# Mutations in an antibody Fv modelled against a molybdopterin synthase sulfur carrier subunit

The target was a molybdopterin synthase sulfur carrier subunit from Chloroflexota, a small protein of the molybdenum cofactor pathway. Its site comprised a largely hydrophobic strand surface, neighbouring charged loops and the C-terminal tail.

Target sequence: MTTVHVRLYAGLQDMIGARDIDMDLPAGATVARLREQLGQQYPVVQAFLPVLVCAVDEEYVPNEHVLREGDRVALIPPVSGGR

Starting Fv: VH: EVQLVESGGGLIQPGGSLRLSCAASGLTFSRSRFSWVRQAPGKGLEWVSVILTDGSTNYADSVKGRFTISRDNSKNTLYLQMNSLRAEDTAVYYCAREPPDSVSWGQGTLVTVSS VL: DIQMTQSPSSLSASVGDRVTITCQASQDGDAILNWYQQKPGKAPKLLIYDTDSLQTGVPSRFSGSGSGTDFTFTISSLQPEDIATYYCQQLNEGSRTFGQGTRLEIK

Co-folded model of the target and the binder:
């Protein structure tokens, strides 16, 4: 079991009702598993799961990134479709 | 410790070109987003450009079509190619690394555009 | 582009005073709002990120609040070392717009 500290940015805070949450994940879980588990716990964010930007300890990471105990995970929604 | 060091500034005539470099260390360059921000003497901060981890870019309207941001992940170096320079481009140019909960800045390099 | 209107453009206050600076965005966006301090000859320093979160190592007298288009930065008890220019910045996928800045002096 791995616990990570998730910071929810921008409108995600309003949708979930918290700025910061702790999530318990299976050992060896990736960012992809984190996204899946988040959607299971908070169905309201399901539409955003594929497009959330994820950073761990100040580095932007892909879905395949393996999470470790105590990681600080930032989840950032897309704020516009354009560049 | 994250360090960003800009170089390539100098004096140039209007219509000229310069390329700025930002050498980065103490970070995972390929997993970082970077911006250029400028500050004209005695004036406020003005965002210039951003480059994301996937190579996507965006620019302030004042520089679109004239400036190009790029990155070389193998050299841990960020670039700003500035073409068709104008007097109003005179500024100190900073590079900045943009994690979600912090920002690391270089010390800046001065670009002066004057005839 | 989003425009950020920062007020006041300058102010003087005494040590111990409560100082308030505001920013207004030209349009609402689901974006991140940061506050920076800049001292003469130095690069800016991040103080507050995402509206109200204090950057590591920043004294607790600094705070931020707001939502939508209206944001506030507060120094609860002004100290001599707080002489600087302060900037807000809104970040979204397309831009990172700064306010015009507020020059703070101690009187």
């Amino acid at each position: 079991m791995t616990t990570v500290h998730v910071r929810l940015y921008a409108g995600l805070q309003d949708m979930i009702g918290a700025r910061d949450i702790d999530m318990d994940l299976p050992a060896g879980a990736t960012v992809a598993r984190l996204r899946e588990q988040l959607g299971q716990q908070y169905p309201v964010v399901q539409a955003f799961l594929p497009v959330l930007v994820c950073a761990v300890d100040e580095e932007y990471v892909p879905n395949e990134h393996v999470l470790r105990e105590g990681d600080r995970v930032a989840l950032i929604p897309p704020v516009s479709g354009g560049r | 410790e994250v360090q960003l060091v800009e170089s390539g500034g100098g004096l140039i005539q209007p219509g000229g070109s310069l390329r700025l470099s930002c050498a980065a260390s103490g970070l995972t360059f390929s997993r970082s987003r970077f911006s250029w921000v400028r500050q004209a003497p005695g004036k406020g901060l003005e965002w210039v450009s951003v480059i994301l981890t996937d190579g996507s870019t965006n620019y302030a309207d004042s520089v679109k079509g004239r400036f190009t941001i790029s990155r070389d992940n193998s050299k841990n170096t960020l670039y700003l190619q500035m073409n068709s320079l104008r007097a109003e481009d005179t500024a100190v140019y900073y590079c900045a690394r943009e994690p979600p909960d912090s920002v690391s800045w270089g010390q800046g390099t001065l670009v002066t555009v004057s005839s | 582009d989003i425009q950020m209107t920062q007020s006041p453009s300058s102010l003087s206050a005494s040590v111990g005073d409560r100082v308030t600076i505001t920013c207004q965005a030209s349009q609402d966006g689901d974006a991140i709002l940061n506050w920076y301090q800049q001292k003469p000859g130095k690069a800016p320093k991040l103080l507050i990120y995402d509206t109200d979160s204090l950057q590591t190592g920043v004294p607790s007298r600094f705070s931020g609040s707001g939502s939508g288009t209206d944001f506030t930065f507060t120094i609860s008890s002004l100290q001599p070392e707080d002489i600087a220019t302060y900037y807000c910045q809104q970040l979204n996928e397309g831009s990172r717009t700064f306010g015009q800045g507020t020059r703070l002096e101690i009187k």

All structures, and all gains, losses and ties in binding, were computed rather than measured. Binder residues are marked HC (heavy chain) or LC (light chain), and unmarked residues belong to the target. Numbering runs sequentially along each chain. Each mutant was built on and compared with the working design, the best obtained up to that point.

## HC Lys99 and Trp100, LC Ile92

Next to the starting design, the mutant with lysine in place of HC Pro99, tryptophan in place of HC Pro100 and isoleucine in place of LC Asn92 was predicted to bind far worse. In CDR-H3, HC Pro99 had rested against Glu58, and HC Pro100 against Tyr9, Ala55, Tyr60, Ala74 and Ile76. LC Asn92 had contacted Val79. No reliable pose emerged, possibly because removing both prolines loosened the loop.

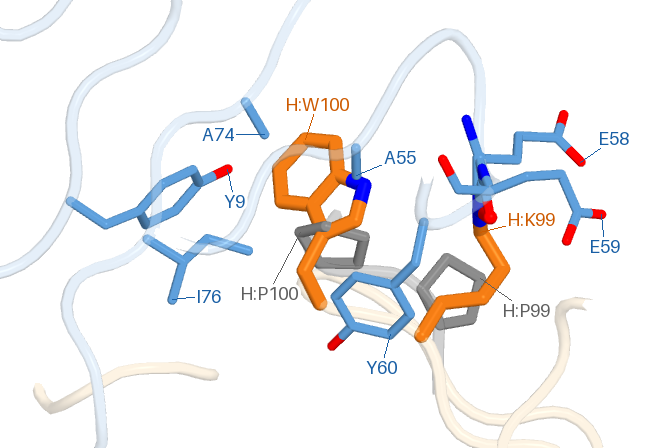
HC Trp100 and Lys99 near Tyr9, Glu58 and Tyr60, with old side chains gray, new ones orange and target residues blue. These views use one predicted model apiece and draw its polar contacts as dashes; the text follows the consensus of the predictions, so the two can differ.

## HC Asn102, LC Pro53

Asparagine in place of HC Ser102, with proline in place of LC Ser53, made the modelled binder hold the target far more tightly. HC Asn102 lost the hydrogen bond to Glu58, and LC Pro53 traded hydrogen bonds to Arg7 and Arg19 for packing against Arg19. LC Asp50 moved its salt bridge from Arg7 to Arg19, while LC Tyr49 gained a hydrogen bond to Arg7. Proline may have steadied CDR-L2 in this arrangement, although neither mutation was tested alone. This became the working design.

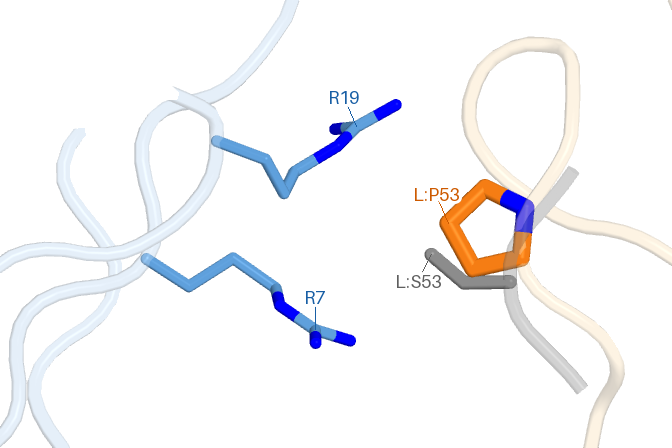
LC Pro53 with Arg7 and Arg19.

## HC Thr100, LC Leu31 and Trp53

With threonine in place of HC Pro100, leucine in place of LC Ala31 and tryptophan in place of LC Pro53, predicted binding ended up far worse. Both prolines had packed against the target, whereas LC Ala31 had only grazed Ala10 and Val79. The mutant could not be placed reliably, leaving the cause unresolved.

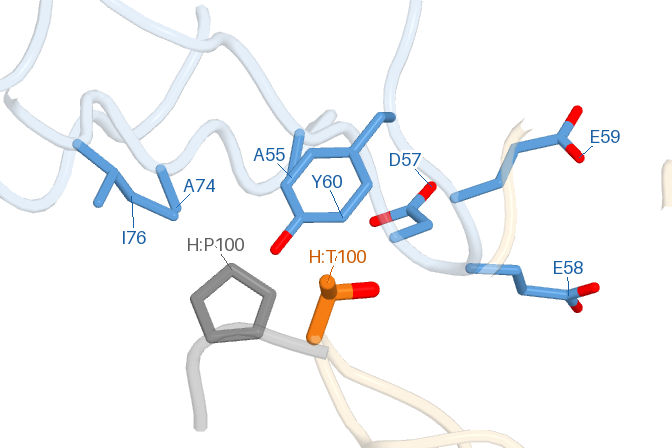
HC Thr100 near Ala55, Tyr60, Ala74 and Ile76.

## HC Ile100, LC Tyr27 and Phe31

The mutant carrying isoleucine in place of HC Pro100, tyrosine in place of LC Gln27 and phenylalanine in place of LC Ala31 was predicted to bind far more loosely. HC Ile100 retained Tyr9, Tyr60 and Ile76 but lost Ala55 and Ala74, suggesting that hydrophobicity could not substitute for proline's compact shape. The CDR-L1 aromatics, like their predecessors, made little contact.

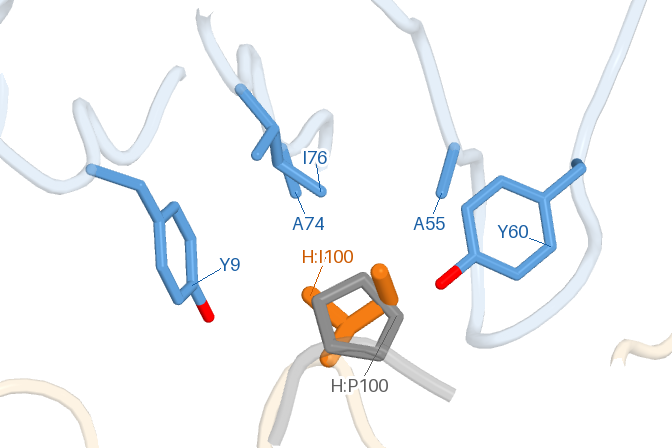
HC Ile100 with Tyr9, Ala55, Tyr60, Ala74 and Ile76.

## HC Tyr28 and Tyr98, LC Tyr32

Relative to the working design, tyrosine in place of HC Thr28, HC Glu98 and LC Ile32 gave far worse computed binding. HC Thr28 had hydrogen-bonded to Glu59, the HC Glu98 backbone had bonded to Tyr60, and LC Ile32 had lain lightly against Tyr9, Ala10 and Ile76. No dependable pose was found; the added rings may have crowded the interface.

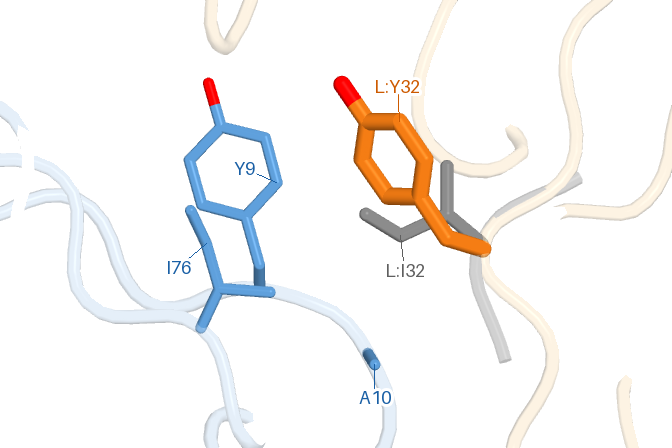
LC Tyr32 near Tyr9, Ala10 and Ile76, overlaid on the working design's pose.

## HC Trp33 and Met99, LC Lys30

Tryptophan in place of HC Arg33, methionine in place of HC Pro99 and lysine in place of LC Asp30 tightened predicted binding. HC Trp33 added Val53 to the existing Tyr60 contact, and HC Met99 reached beyond Glu58 to Glu59 and Tyr60. HC Arg97 gained a salt bridge to Glu58. Broader nonpolar packing around Tyr60 plausibly outweighed the losses, which included the bond from LC Asp30 to the Gly11 backbone and the HC Glu98 backbone bond. All three mutations were carried forward.

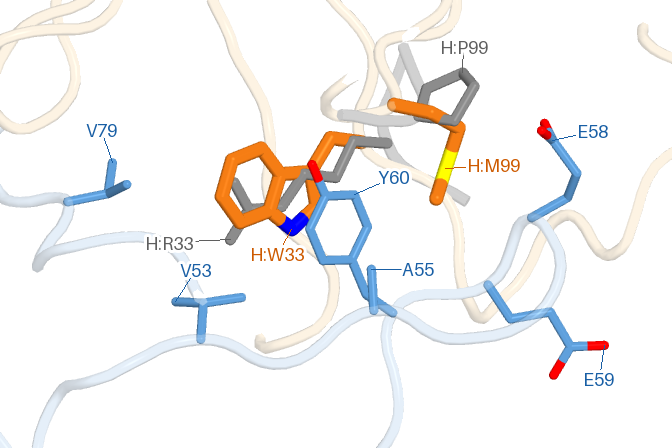
HC Met99 and Trp33 with Val53, Glu58, Glu59 and Tyr60.

## HC Tyr28 and Phe100

With tyrosine in place of HC Thr28 and phenylalanine in place of HC Pro100, the binder fared far worse in the prediction. HC Tyr28 still touched Glu59 but lost the hydrogen bond. HC Phe100 kept most of proline's partners, though it exchanged packing on Tyr60 for a backbone hydrogen bond. The salt bridge from HC Arg97 to Glu58 also disappeared, perhaps because the larger ring disturbed CDR-H3.

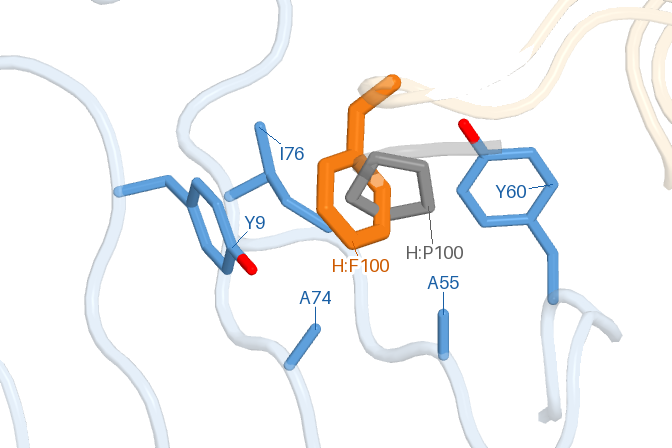
HC Phe100 with Tyr9, Ala55, Tyr60, Ala74 and Ile76.

## HC Leu31 and Ser99

The mutant with leucine in place of HC Arg31 and serine in place of HC Met99 was expected to bind more loosely. HC Leu31 preserved the backbone hydrogen bond with Tyr60 but lost the packing against it and the salt bridge to Glu59. The short HC Ser99 reached only Glu58, and the pose shifted. Both mutations apparently weakened the hold on this acidic loop.

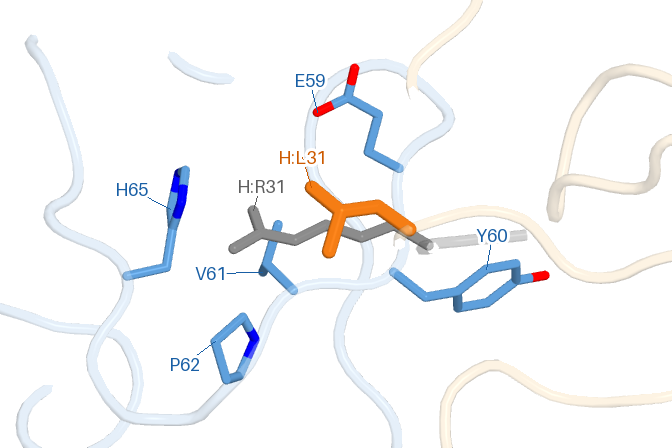
HC Leu31 near Glu59, Tyr60 and Val61.

## HC Met31 and Gly56

Next to the working design, methionine in place of HC Arg31 with glycine in place of HC Ser56 was predicted to bind far worse. Like leucine, methionine lost the Glu59 salt bridge and Tyr60 packing. HC Ser56 had only brushed Arg83, so the missing arginine was the likelier cause, although glycine could also have loosened CDR-H2.

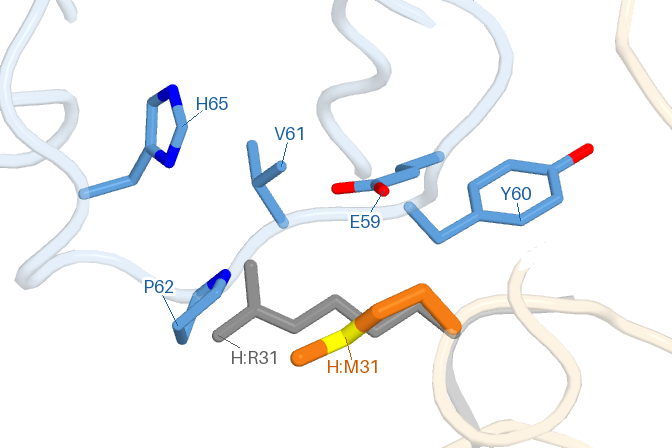
HC Met31 near Glu59, Tyr60 and Val61.

## HC His33 and Pro99

Histidine in place of HC Trp33 and proline in place of HC Met99 made the modelled complex far weaker. The smaller HC His33 kept Tyr60 but lost Val53, and HC Pro99 contacted only Glu58. HC Thr53 and the HC Glu98 backbone picked up contacts with Tyr60, but these seemingly could not replace the packing of two large hydrophobic side chains.

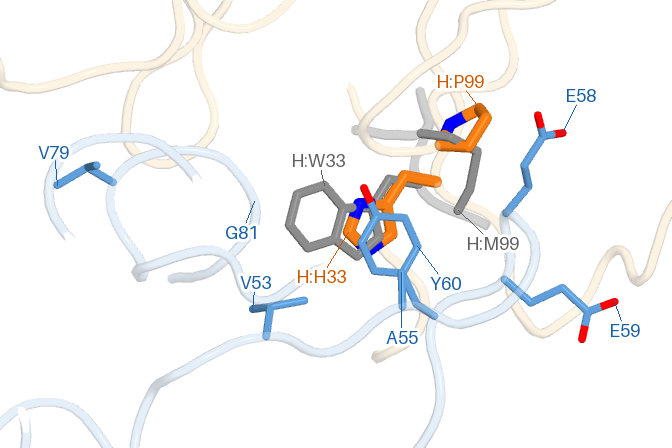
HC Pro99 and His33 near Val53, Glu58, Glu59 and Tyr60.

## HC Met56, LC Ala49 and Arg93

With methionine in place of HC Ser56, alanine in place of LC Tyr49 and arginine in place of LC Glu93, predicted binding ended up about the same. None of the new residues made steady contact. LC Tyr49, a framework residue, had engaged Arg7 and Tyr9, and LC Glu93 had hydrogen-bonded to Ser80. These interactions were either dispensable or offset by new ones, from HC Asn102 to Glu58 and LC Asn92 to Ser80. The mutations were not kept.

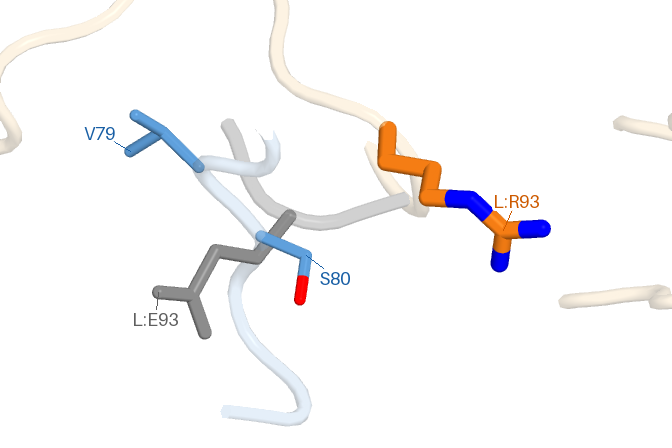
LC Arg93 near Val79 and Ser80, with the previous binder overlaid on the new pose.

## LC Met50 and Tyr53

The mutant bearing methionine in place of LC Asp50 and tyrosine in place of LC Pro53 bound more loosely in the model. LC Met50 packed against Arg7 and Tyr9 but lost the Arg19 salt bridge and hydrogen bonds to Gln13 and the Ala10 backbone. LC Tyr53 added contacts with Arg7 and Asp20. This basic patch appeared to favor a carboxylate over extra packing, though losing the proline may also have mattered.

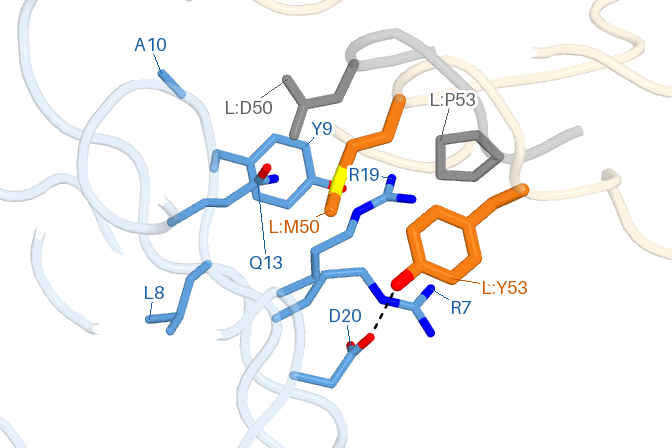
LC Met50 and Tyr53 with Arg7, Tyr9, Gln13, Arg19 and Asp20.

## HC Leu31 and Tyr52

Compared with the working design, leucine in place of HC Arg31 with tyrosine in place of HC Leu52 gave far worse predicted binding. No reliable pose was obtained. HC Leu52 had made no steady contact, whereas replacing HC Arg31 again removed a charged partner for Glu59, in keeping with the earlier losses at that position.

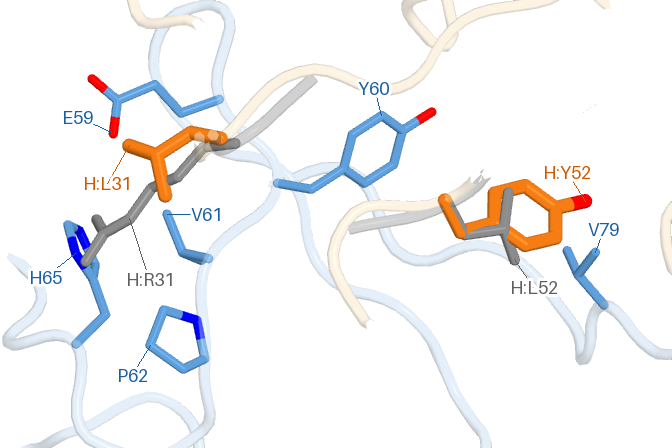
HC Tyr52 and Leu31 near Glu59, Tyr60 and Val79, overlaid on the working design's pose.

## HC Leu58, LC Thr94

Leucine in place of HC Asn58 and threonine in place of LC Gly94 left computed binding essentially as before. HC Leu58 lay against Ser80 and Gly81 instead of Gly81 and Gly82. LC Thr94 lost the backbone hydrogen bond with Ser80, while LC Glu93 and LC Arg96 formed others with the tail. This presumably flexible segment seemed to trade one set of contacts for another, and the working design was retained.

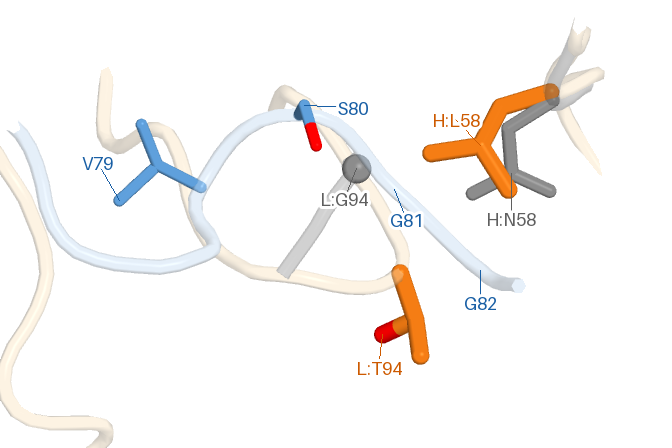
HC Leu58 and LC Thr94 near Val79, Ser80, Gly81 and Gly82.

## HC Tyr52 and Thr102

With tyrosine in place of HC Leu52 and threonine in place of HC Asn102, predicted binding ended up better. Where leucine had made no steady contact, HC Tyr52 lay along Ser80, Gly81 and Gly82 and hydrogen-bonded to the Ser80 backbone. HC Trp33 also gained Ser80 and Gly82. Aromatic rings suit the exposed backbone of glycine-rich segments, and HC Thr102 only grazed Glu58, as asparagine had, so tyrosine was the likelier contributor. Both mutations entered the working design.

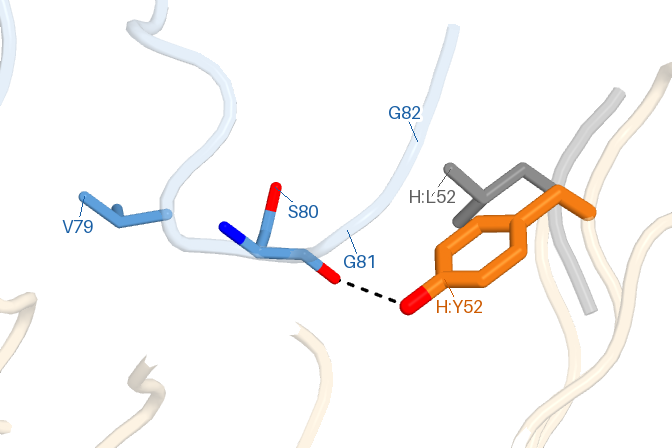
HC Tyr52 with Val79, Ser80, Gly81 and Gly82.

## HC Ile28, Arg52 and Leu100

The mutant with isoleucine in place of HC Thr28, arginine in place of HC Tyr52 and leucine in place of HC Pro100 was predicted to bind far more loosely. The original residues had held Glu59, the tail and the hydrophobic patch, respectively. With all three replaced, no trustworthy pose remained from which to separate their effects.

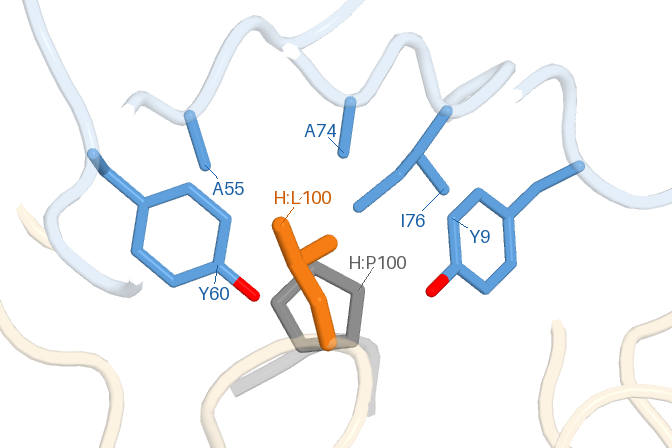
HC Leu100 near Tyr9, Ala55, Tyr60, Ala74 and Ile76.

## HC Leu100, LC Ile49 and Asn52

Against the working design, leucine in place of HC Pro100, isoleucine in place of LC Tyr49 and asparagine in place of LC Asp52 gave far worse modelled binding. HC Leu100 packed only against Tyr9 and Ile76, meeting Tyr60 through a backbone hydrogen bond. LC Ile49 lost the Arg7 hydrogen bond, and LC Asn52 reduced the Arg19 salt bridge to a hydrogen bond. Since an earlier mutant had tolerated losing LC Tyr49, the other two mutations were more suspect.

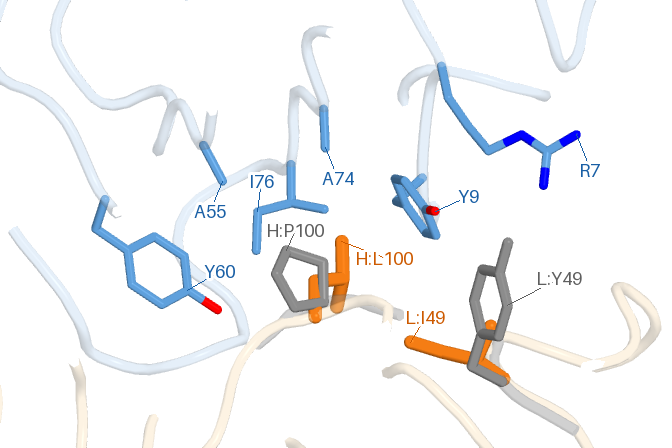
HC Leu100 and LC Ile49 with Arg7, Tyr9, Tyr60 and Ile76.

## LC Phe49, Gln50 and Phe91

Phenylalanine in place of both LC Tyr49 and LC Leu91, with glutamine in place of LC Asp50, made the predicted hold far weaker. LC Phe49 only brushed Arg7 and Tyr9. LC Gln50 formed several hydrogen bonds but, being neutral, lost the Arg19 salt bridge. LC Phe91 no longer contacted Ser80, and HC Trp33 and HC Tyr52 also lost tail contacts, suggesting damage in two regions.

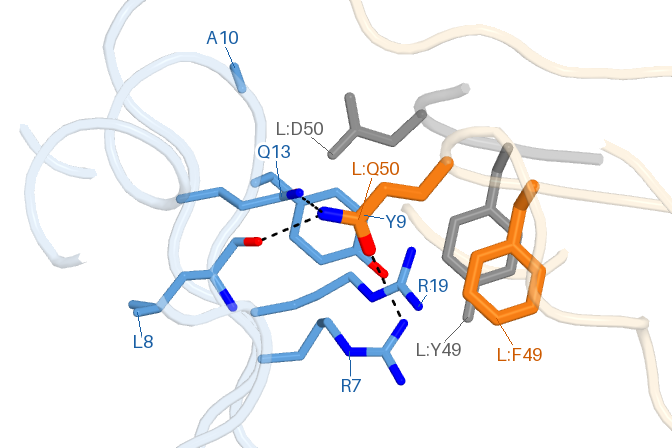
LC Gln50 and Phe49 with Arg7, Tyr9, Gln13 and Arg19.

## The final design and the target's preferences

The best design carried HC Trp33, HC Tyr52, HC Met99, HC Thr102, LC Lys30 and LC Pro53. It was predicted to bind far better than the starting Fv, with a confidently modelled interface.

Final Fv: VH: EVQLVESGGGLIQPGGSLRLSCAASGLTFSRSWFSWVRQAPGKGLEWVSVIYTDGSTNYADSVKGRFTISRDNSKNTLYLQMNSLRAEDTAVYYCAREMPDTVSWGQGTLVTVSS VL: DIQMTQSPSSLSASVGDRVTITCQASQDGKAILNWYQQKPGKAPKLLIYDTDPLQTGVPSRFSGSGSGTDFTFTISSLQPEDIATYYCQQLNEGSRTFGQGTRLEIK

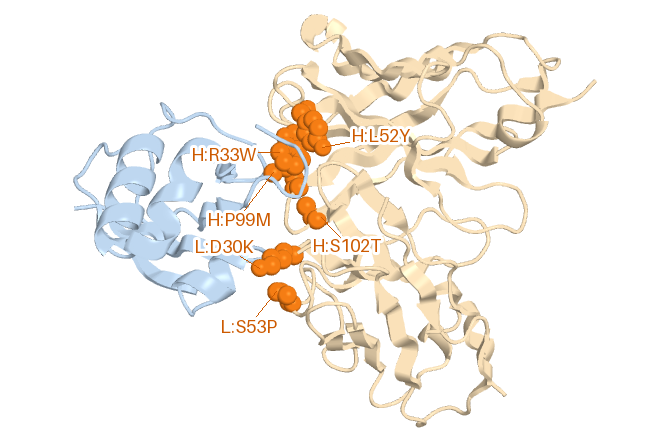
The final complex, with the target pale blue, the binder pale orange and side chains differing from the start as orange spheres.

Although no mutation was tested alone, the predictions favored a compact proline at HC 100 against Tyr9, Ala55, Tyr60, Ala74 and Ile76, with large hydrophobic neighbours, HC Trp33 and HC Met99, around Tyr60. They favored complementary charges on either side: HC Arg31 and HC Arg97 for Glu59 and Glu58, and LC Asp50 and LC Asp52 for Arg19, beside LC Pro53. A small hydrogen-bonding residue, HC Thr28, suited Glu59. The tail was best met by aromatic packing and backbone hydrogen bonds from HC Tyr52, HC Trp33 and CDR-L3, while HC 58, LC 93 and LC 94 appeared tolerant.

The predictions argued against replacing HC Pro100, even with another hydrophobic residue, against shrinking HC Trp33 or HC Met99, and against neutralizing HC Arg31 or the CDR-L2 aspartates.